Client: The target is a response regulator receiver protein from Oscillatoriophycideae.

Target sequence: MKKILQPAGYKILSIQEPMAGFAQLIEHKPDLILLDLNMPNANGYSICKFLRETPVFGKTPIIILTAQDTVIDRAKAKLVGATDFISKPPNPQELLLMIEKYLAIANKSKKDPYEILINQPAY

Starting minibinder: MKLYSIKVYGKDPKGKERERLVSLPTFDEEEFEMNKLMAKNLAEAYRKRGWTVDITFEVREVPQ

A model of the two together, with the target as the first chain:
Amino acid sequence: MKKILQPAGYKILSIQEPMAGFAQLIEHKPDLILLDLNMPNANGYSICKFLRETPVFGKTPIIILTAQDTVIDRAKAKLVGATDFISKPPNPQELLLMIEKYLAIANKSKKDPYEILINQPAY
Amino acid sequence: MKLYSIKVYGKDPKGKERERLVSLPTFDEEEFEMNKLMAKNLAEAYRKRGWTVDITFEVREVPQ
């Protein structure tokens, strides 16, 4: 994930434990969140819903990253307030276009560099 | 049926007013248990930044 995003000029915050990542979320207030649903001890849809119901992140783009791409999975993502959804492994160009789109919609004032939080192990 | 709710309120150390940090009503008991854990972790993150944080868990019987 960093190999796709860092060359595009994004600052990447990686967390390995979503439940331990709230300190980083509060401190950094990332411009966009990539939420990987592959989490052994947590329900990623519940985490997305929790974040969306937290006012400081209420407008923050959240893109769900999942290996499951069914009509039901897309409906779940929408119900919990995800901004969008992308299958794993993501096409790099598709991912970058999606991120650029939602950062532009969410932020009328430019921030350089945009900061993205990912709940994936650093590779 | 039971309505489960979690509310988290916090006050900045400079402390003008309490702010609602999260509010999570649900009818799903499993979702409530996960939300409790997330609310505790959120509260800890704010406390580390010097905030005073209160968490309220409620279960209410509602009609229908």

Consultant: All structures and outcomes here are computed predictions, with no experimental measurement behind them.

Client: The first round changes the binder's glutamate 31 to tyrosine, leucine 42 to methionine and arginine 49 to glutamate. What happens?

Consultant: It ranks far worse than the starting design. Originally, the binder's Glu31 forms a salt bridge with the target's Lys49, Leu42 rests against the target's Phe22, Phe50 and Thr54, and Arg49 lies along the target's Ile26. The variant cannot be placed reliably on the target, so there are no new contacts to compare, and no single mutation can be blamed.

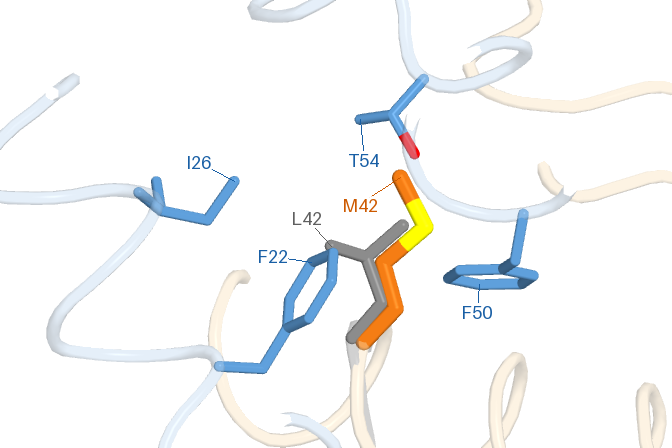
Leucine 42 to methionine near the target's Phe22, Ile26, Phe50 and Thr54, with the old side chain gray, the new one orange and target residues blue. The close-ups each come from a single predicted structure, whose polar contacts are dashed; the description keeps to bonds found in a majority of the models.

Client: What about glutamate 31 to lysine with leucine 42 to phenylalanine?

Consultant: This also ranks far worse, with no dependable binding position. A lysine would bring positive charge toward the target's Lys49, and a phenylalanine may crowd the target's aromatic rings. Either could be responsible, and we keep the starting design.

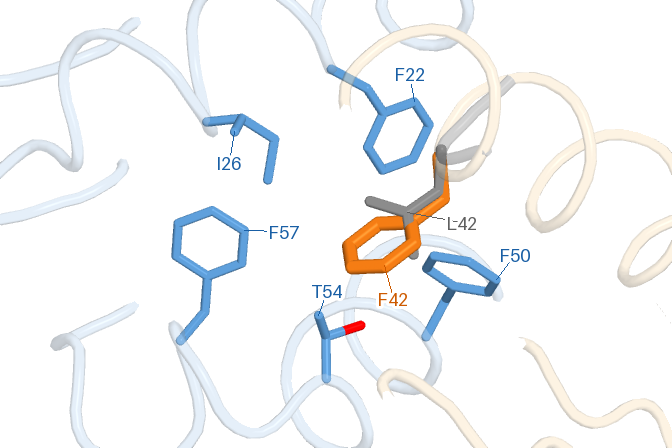
Leucine 42 to phenylalanine, overlaid on the starting pose, with the target's Phe22, Ile26, Phe50, Thr54 and Phe57.

Client: And asparagine 41 to aspartate, in the binder's helix?

Consultant: That ranks far better and becomes the working design. Asn41 hydrogen bonds to the backbone of the target's Met19. Asp41 bonds instead to the backbone of the target's Gly21 and Phe22, while touching Ala20 and Phe22. A target helix begins there, and the first turn of a helix has backbone NH groups with no partners inside it. A short, negatively charged side chain is well suited to capping them, which probably explains the gain.

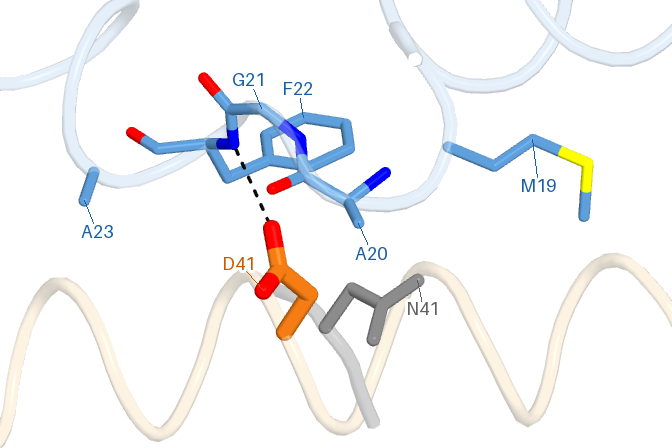
Asparagine 41 to aspartate beside the target's Met19, Ala20, Gly21, Phe22 and Ala23.

Client: How does serine 23 to asparagine fare?

Consultant: It ranks worse, so Ser23 stays. Both side chains, on the binder's second strand, only graze the target's Glu53. Nearby, the binder's Val22 trades the target's Glu53 for Thr54, and its Asn35 reaches the target's Phe50, but these shifts do not clearly explain the decline.

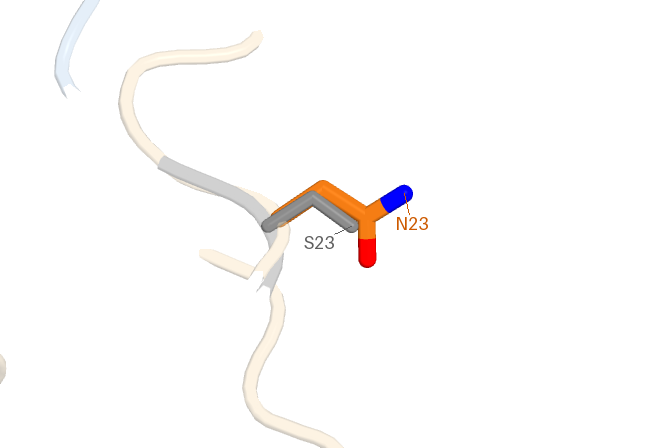
Serine 23 to asparagine, with no target residue near enough to show.

Client: Suppose we change alanine 39 to phenylalanine.

Consultant: The design ranks far worse, and its placement becomes uncertain. From the binder's helix, Ala39 sets its small methyl group against the target's Phe50. The likely lesson is that this spot has no room for a ring, however hydrophobic.

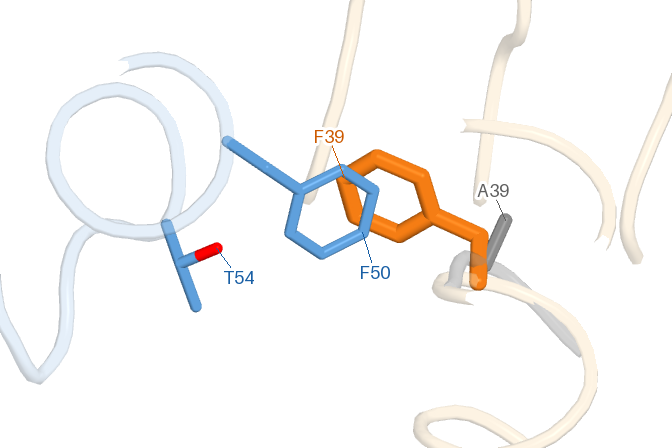
Alanine 39 to phenylalanine, overlaid on the working design's pose, with the target's Phe50 and Thr54.

Client: What does leucine 42 to methionine do alone?

Consultant: Even alone, it ranks far worse. In the working design, Leu42 nestles among the target's Phe22, Ile26, Phe50 and Thr54. Met42 loses Ile26, and the binder's Met38 and Asp41 both lose their snug contact with the target's Phe22. Leucine's compact, branched shape seems to fill this hollow in a way that a flexible, unbranched chain does not.

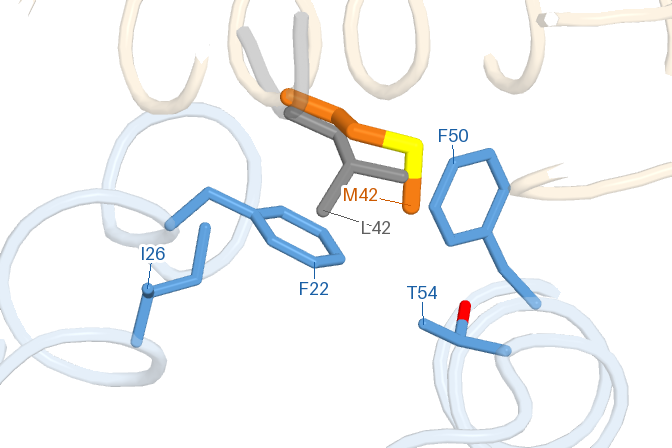
Leucine 42 to methionine among the target's Phe22, Ile26, Phe50 and Thr54.

Client: Next is aspartate 41 to valine with leucine 42 to glutamine.

Consultant: Together they rank far worse, and no trustworthy arrangement emerges. A valine side chain cannot make Asp41's hydrogen bonds to the target's backbone, while glutamine puts a polar amide where Leu42 meets a largely hydrophobic surface. Both are plausible costs, though this round cannot separate them.

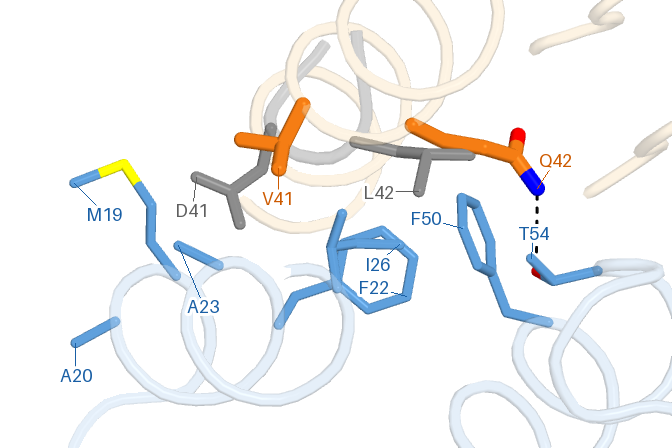
Aspartate 41 to valine and leucine 42 to glutamine, with the target's Met19, Ala20, Phe22, Ala23, Ile26, Phe50 and Thr54.

Client: How about valine 22 to histidine, leucine 37 to methionine and aspartate 41 to asparagine?

Consultant: That combination ranks worse. The binder's His22 keeps valine's contacts with the target's Phe50 and Glu53, adding hydrogen bonds to Thr54 and the Glu53 backbone. Met37 touches the target's Met19, as leucine does. Asn41, however, abandons the target's Gly21 and Phe22 backbone for that of Met19. Since this reverses the earlier gain, it is the likeliest cause, and it leaves the value of His22 unclear.

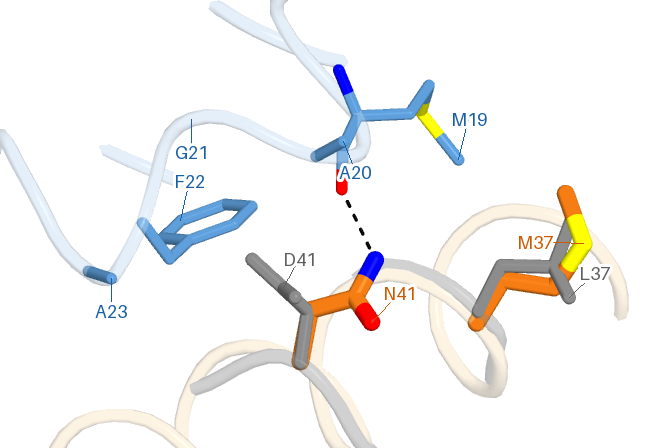
Aspartate 41 to asparagine and leucine 37 to methionine beside the target's Met19 through Ala23.

Client: What comes of arginine 18 to proline, serine 23 to arginine and methionine 34 to leucine?

Consultant: The ranking is about the same, and the working design stands. The binder's loop position 18 makes no lasting contact either way, and Arg23 merely brushes the target's Glu53, as serine does. In the binder's helix, Leu34 keeps the target's Met19 but gives up Met34's contacts with Asn43 and Ser46. Those may matter little, unless the other mutations offset their loss.

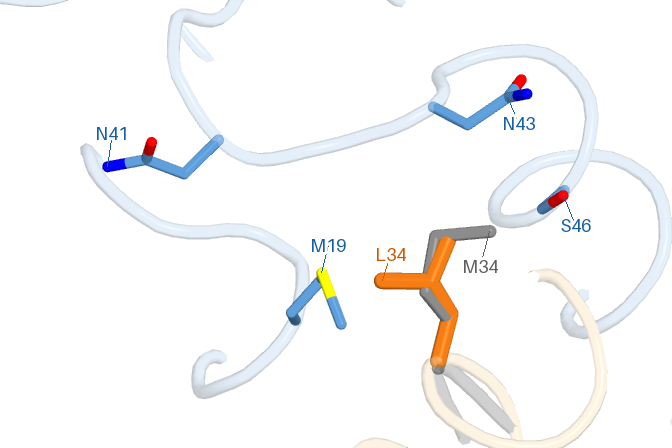
Methionine 34 to leucine near the target's Met19, Asn41, Asn43 and Ser46.

Client: Now take glutamate 31 to aspartate, aspartate 41 to alanine and arginine 49 to glutamate.

Consultant: This set ranks worse. The shorter Asp31 loses the salt bridge to the target's Lys49. Ala41 touches the target's Met19 and Phe22 but cannot cap the helix, and Glu49 lies against the target's Glu27 instead of Ile26. The binder's Met34 also loses its contacts. With so much altered, the cause is unresolved.

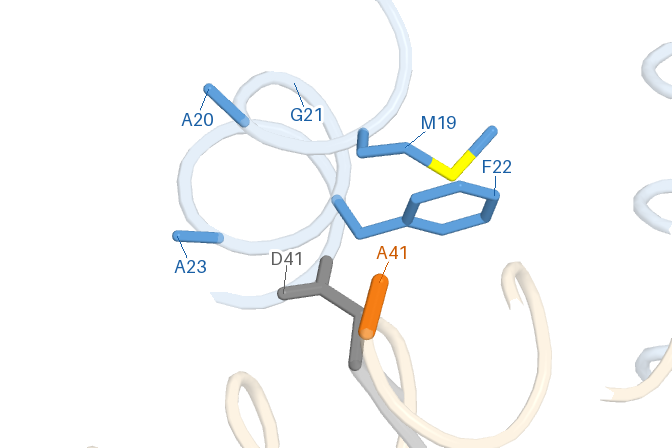
Aspartate 41 to alanine beside the target's Met19 through Ala23.

Client: And arginine 49 to serine by itself?

Consultant: It ranks far worse. Arg49 sits near a like charge, the target's Lys29, so removing it might look helpful. But its long side chain also covers the target's Ile26, whereas Ser49 has no lasting contact. Losing that cover may contribute, though it is hardly a full explanation: the previous round loses it too and falls less.

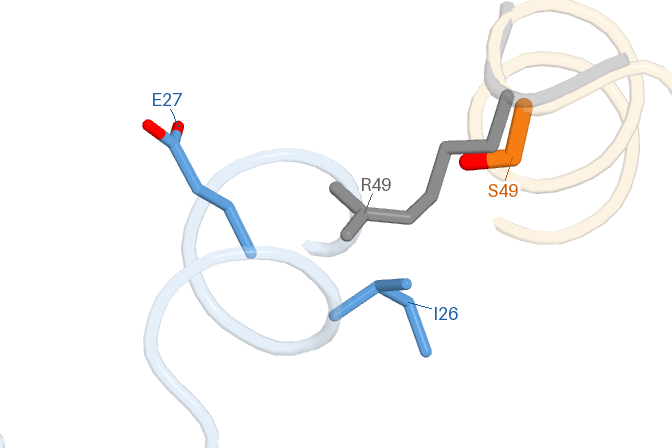
Arginine 49 to serine near the target's Ile26 and Glu27.

Client: Where does the design land with valine 22 to histidine, tyrosine 46 to phenylalanine and arginine 49 to asparagine?

Consultant: It ranks far worse, without a credible docked position. In the working design, the binder's Val22 meets the target's Phe50 and Glu53, while Tyr46 and Arg49 both meet the target's Ile26. Shortening residue 49 is a suspect, given the serine result, but the other mutations may contribute.

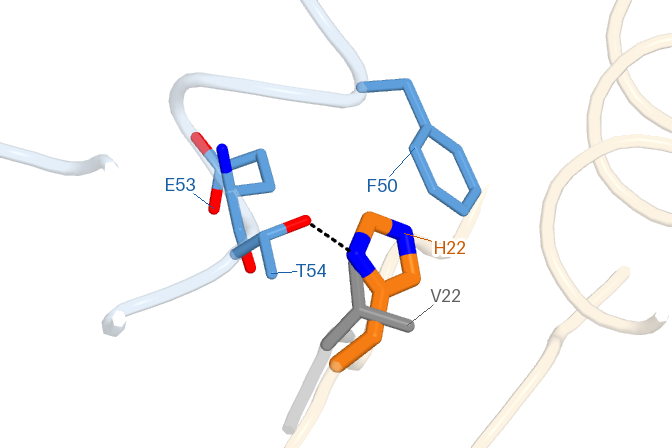
Valine 22 to histidine near the target's Phe50, Glu53 and Thr54.

Client: What about arginine 20 to valine with valine 22 to asparagine, both on the second strand?

Consultant: The pair ranks better and is carried into the working design. Val20, like the arginine, only skims the target. The binder's Asn22 gives up valine's contact with the target's Phe50, but hydrogen bonds to both the side chain and backbone of Glu53, including a bond between the two backbones, and touches Pro55. The binder's Leu21 now reaches the target's Phe50, Glu53 and Thr54. A small amide plausibly suits the exposed polar groups at this helix end, although the two mutations share the credit.

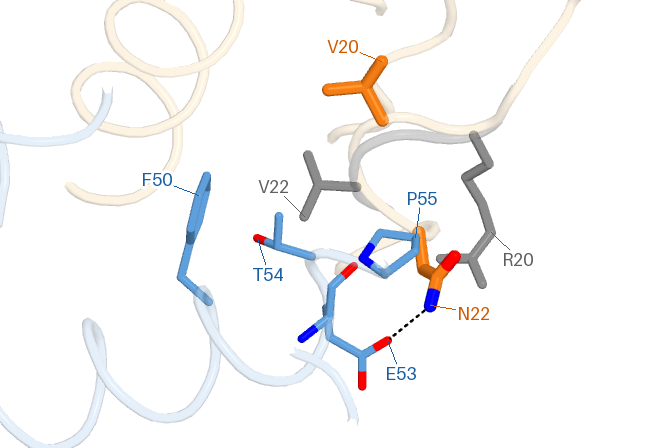
Valine 22 to asparagine and arginine 20 to valine, with the target's Phe50, Glu53, Thr54 and Pro55.

Client: Then valine 20 to alanine, leucine 24 to phenylalanine and glutamate 31 to serine?

Consultant: These rank far worse and leave the binder's position unresolved. Val20 has little contact to lose, but Leu24 fits against the target's Lys49, Phe50 and Glu53, where a ring may be too bulky. Serine also cannot replace Glu31's salt bridge. Neither explanation is tested separately.

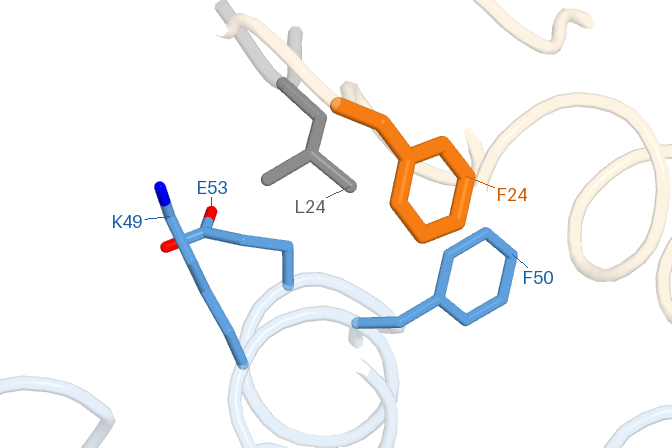
Leucine 24 to phenylalanine, overlaid on the working design's pose, with the target's Lys49, Phe50 and Glu53.

Client: How do lysine 14 to glycine, glycine 15 to alanine and lysine 48 to alanine compare?

Consultant: They rank better, and all three join the working design. None makes lasting contact with the target before or after, as 14 and 15 lie in a binder loop and 48 in its helix. Elsewhere, the binder's Asn22 gains contact with the target's Phe50 and hydrogen bonds to its backbone and to Thr54, while Leu21 withdraws. The effect appears indirect, and the contacts do not reveal how it arises.

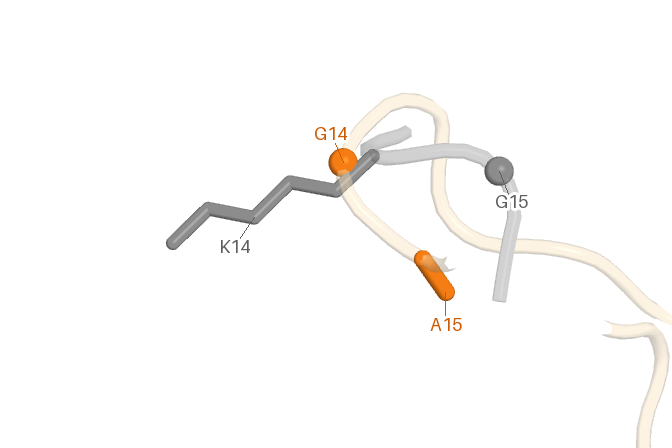
Lysine 14 to glycine and glycine 15 to alanine, with no target residue near enough to show.

Client: What follows from leucine 24 to lysine with aspartate 41 to glutamine?

Consultant: The result ranks far worse. Lys24 only grazes the target's Glu53, losing leucine's fit against Lys49 and Phe50. Gln41, longer than aspartate and uncharged, touches the target's Met19 and Phe22 but loses the capping bonds. The binder's Asn22 also slips from the target's Phe50. Both ends of the interface seem to suffer.

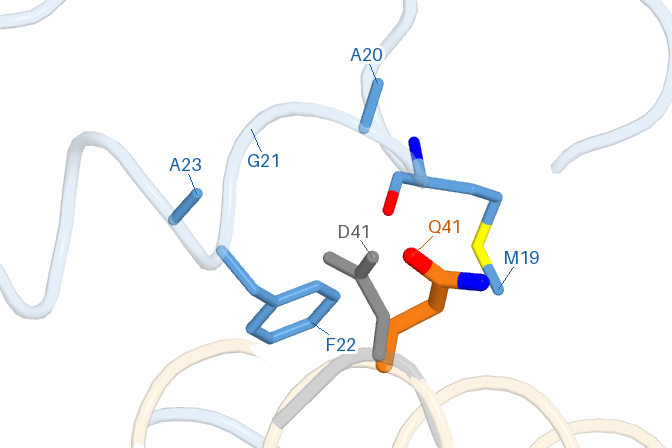
Aspartate 41 to glutamine beside the target's Met19 through Ala23.

Client: And leucine 24 to methionine, asparagine 35 to isoleucine and alanine 39 to glycine?

Consultant: They rank about level with the working design, which stays. Met24 keeps leucine's contacts, Ile35 meets the target's Phe50 as asparagine does, and Gly39 nearly loses that ring. The binder's Glu31 swaps its salt bridge for a hydrogen bond to the target's Ser46. These changes are either individually mild or cancel out.

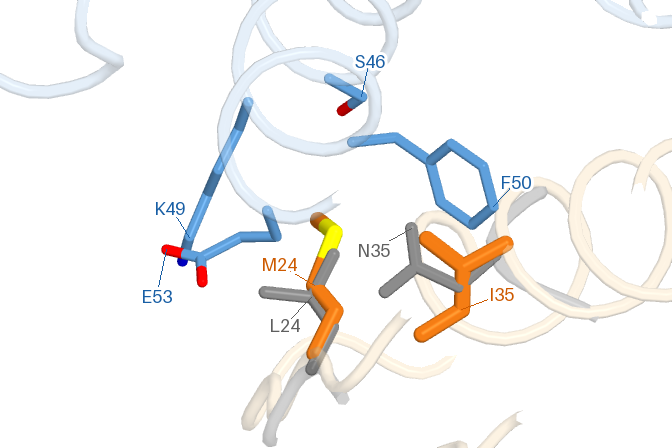
Leucine 24 to methionine and asparagine 35 to isoleucine, with the target's Ser46, Lys49, Phe50 and Glu53.

Client: Which design is best overall?

Consultant: It is the working design, which ranks far better than the start and has a confidently predicted interface. It carries lysine 14 to glycine, glycine 15 to alanine, arginine 20 to valine, valine 22 to asparagine, asparagine 41 to aspartate and lysine 48 to alanine.

Final sequence: MKLYSIKVYGKDPGAKEREVLNSLPTFDEEEFEMNKLMAKDLAEAYRARGWTVDITFEVREVPQ

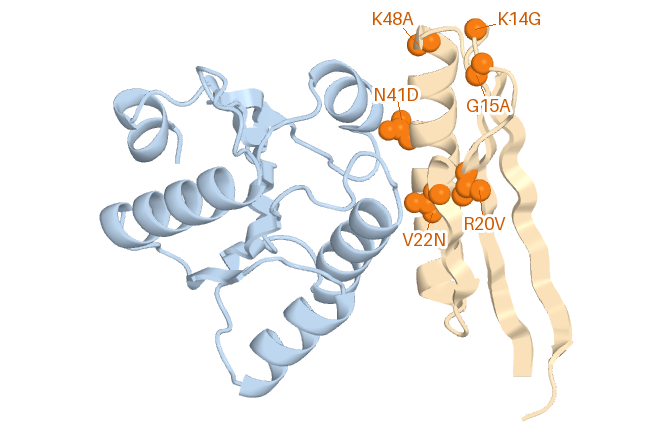
The final complex, with the target pale blue, the binder pale orange and side chains that differ from the start as orange spheres.

Client: So what does this target want from a binder?

Consultant: The predictions favor a close hydrophobic fit over the target's Met19, Phe22, Ile26 and Phe50, with hydrogen bonds at either end. On the binder, the clearest preferences are Asp41, capping the target helix at Gly21 and Phe22, and branched Leu42 in the neighboring hollow. Met34, Leu37, Met38, Ala45 and Tyr46 complete that surface. Position 39 favors something small, and 24 appears to suit leucine or methionine. Asn22, bonding around the target's Phe50, Glu53 and Thr54, is favored too, though never tested alone. Glu31 pairs with the target's Lys49, but that bridge may be replaceable.

The predictions argue against replacing Asp41 or Leu42, putting a ring at 39, or cutting Arg49 down to serine, although that arginine no longer touches the target's Ile26 in the final model. Less certainly, they also discourage a ring or a positive charge at binder position 24.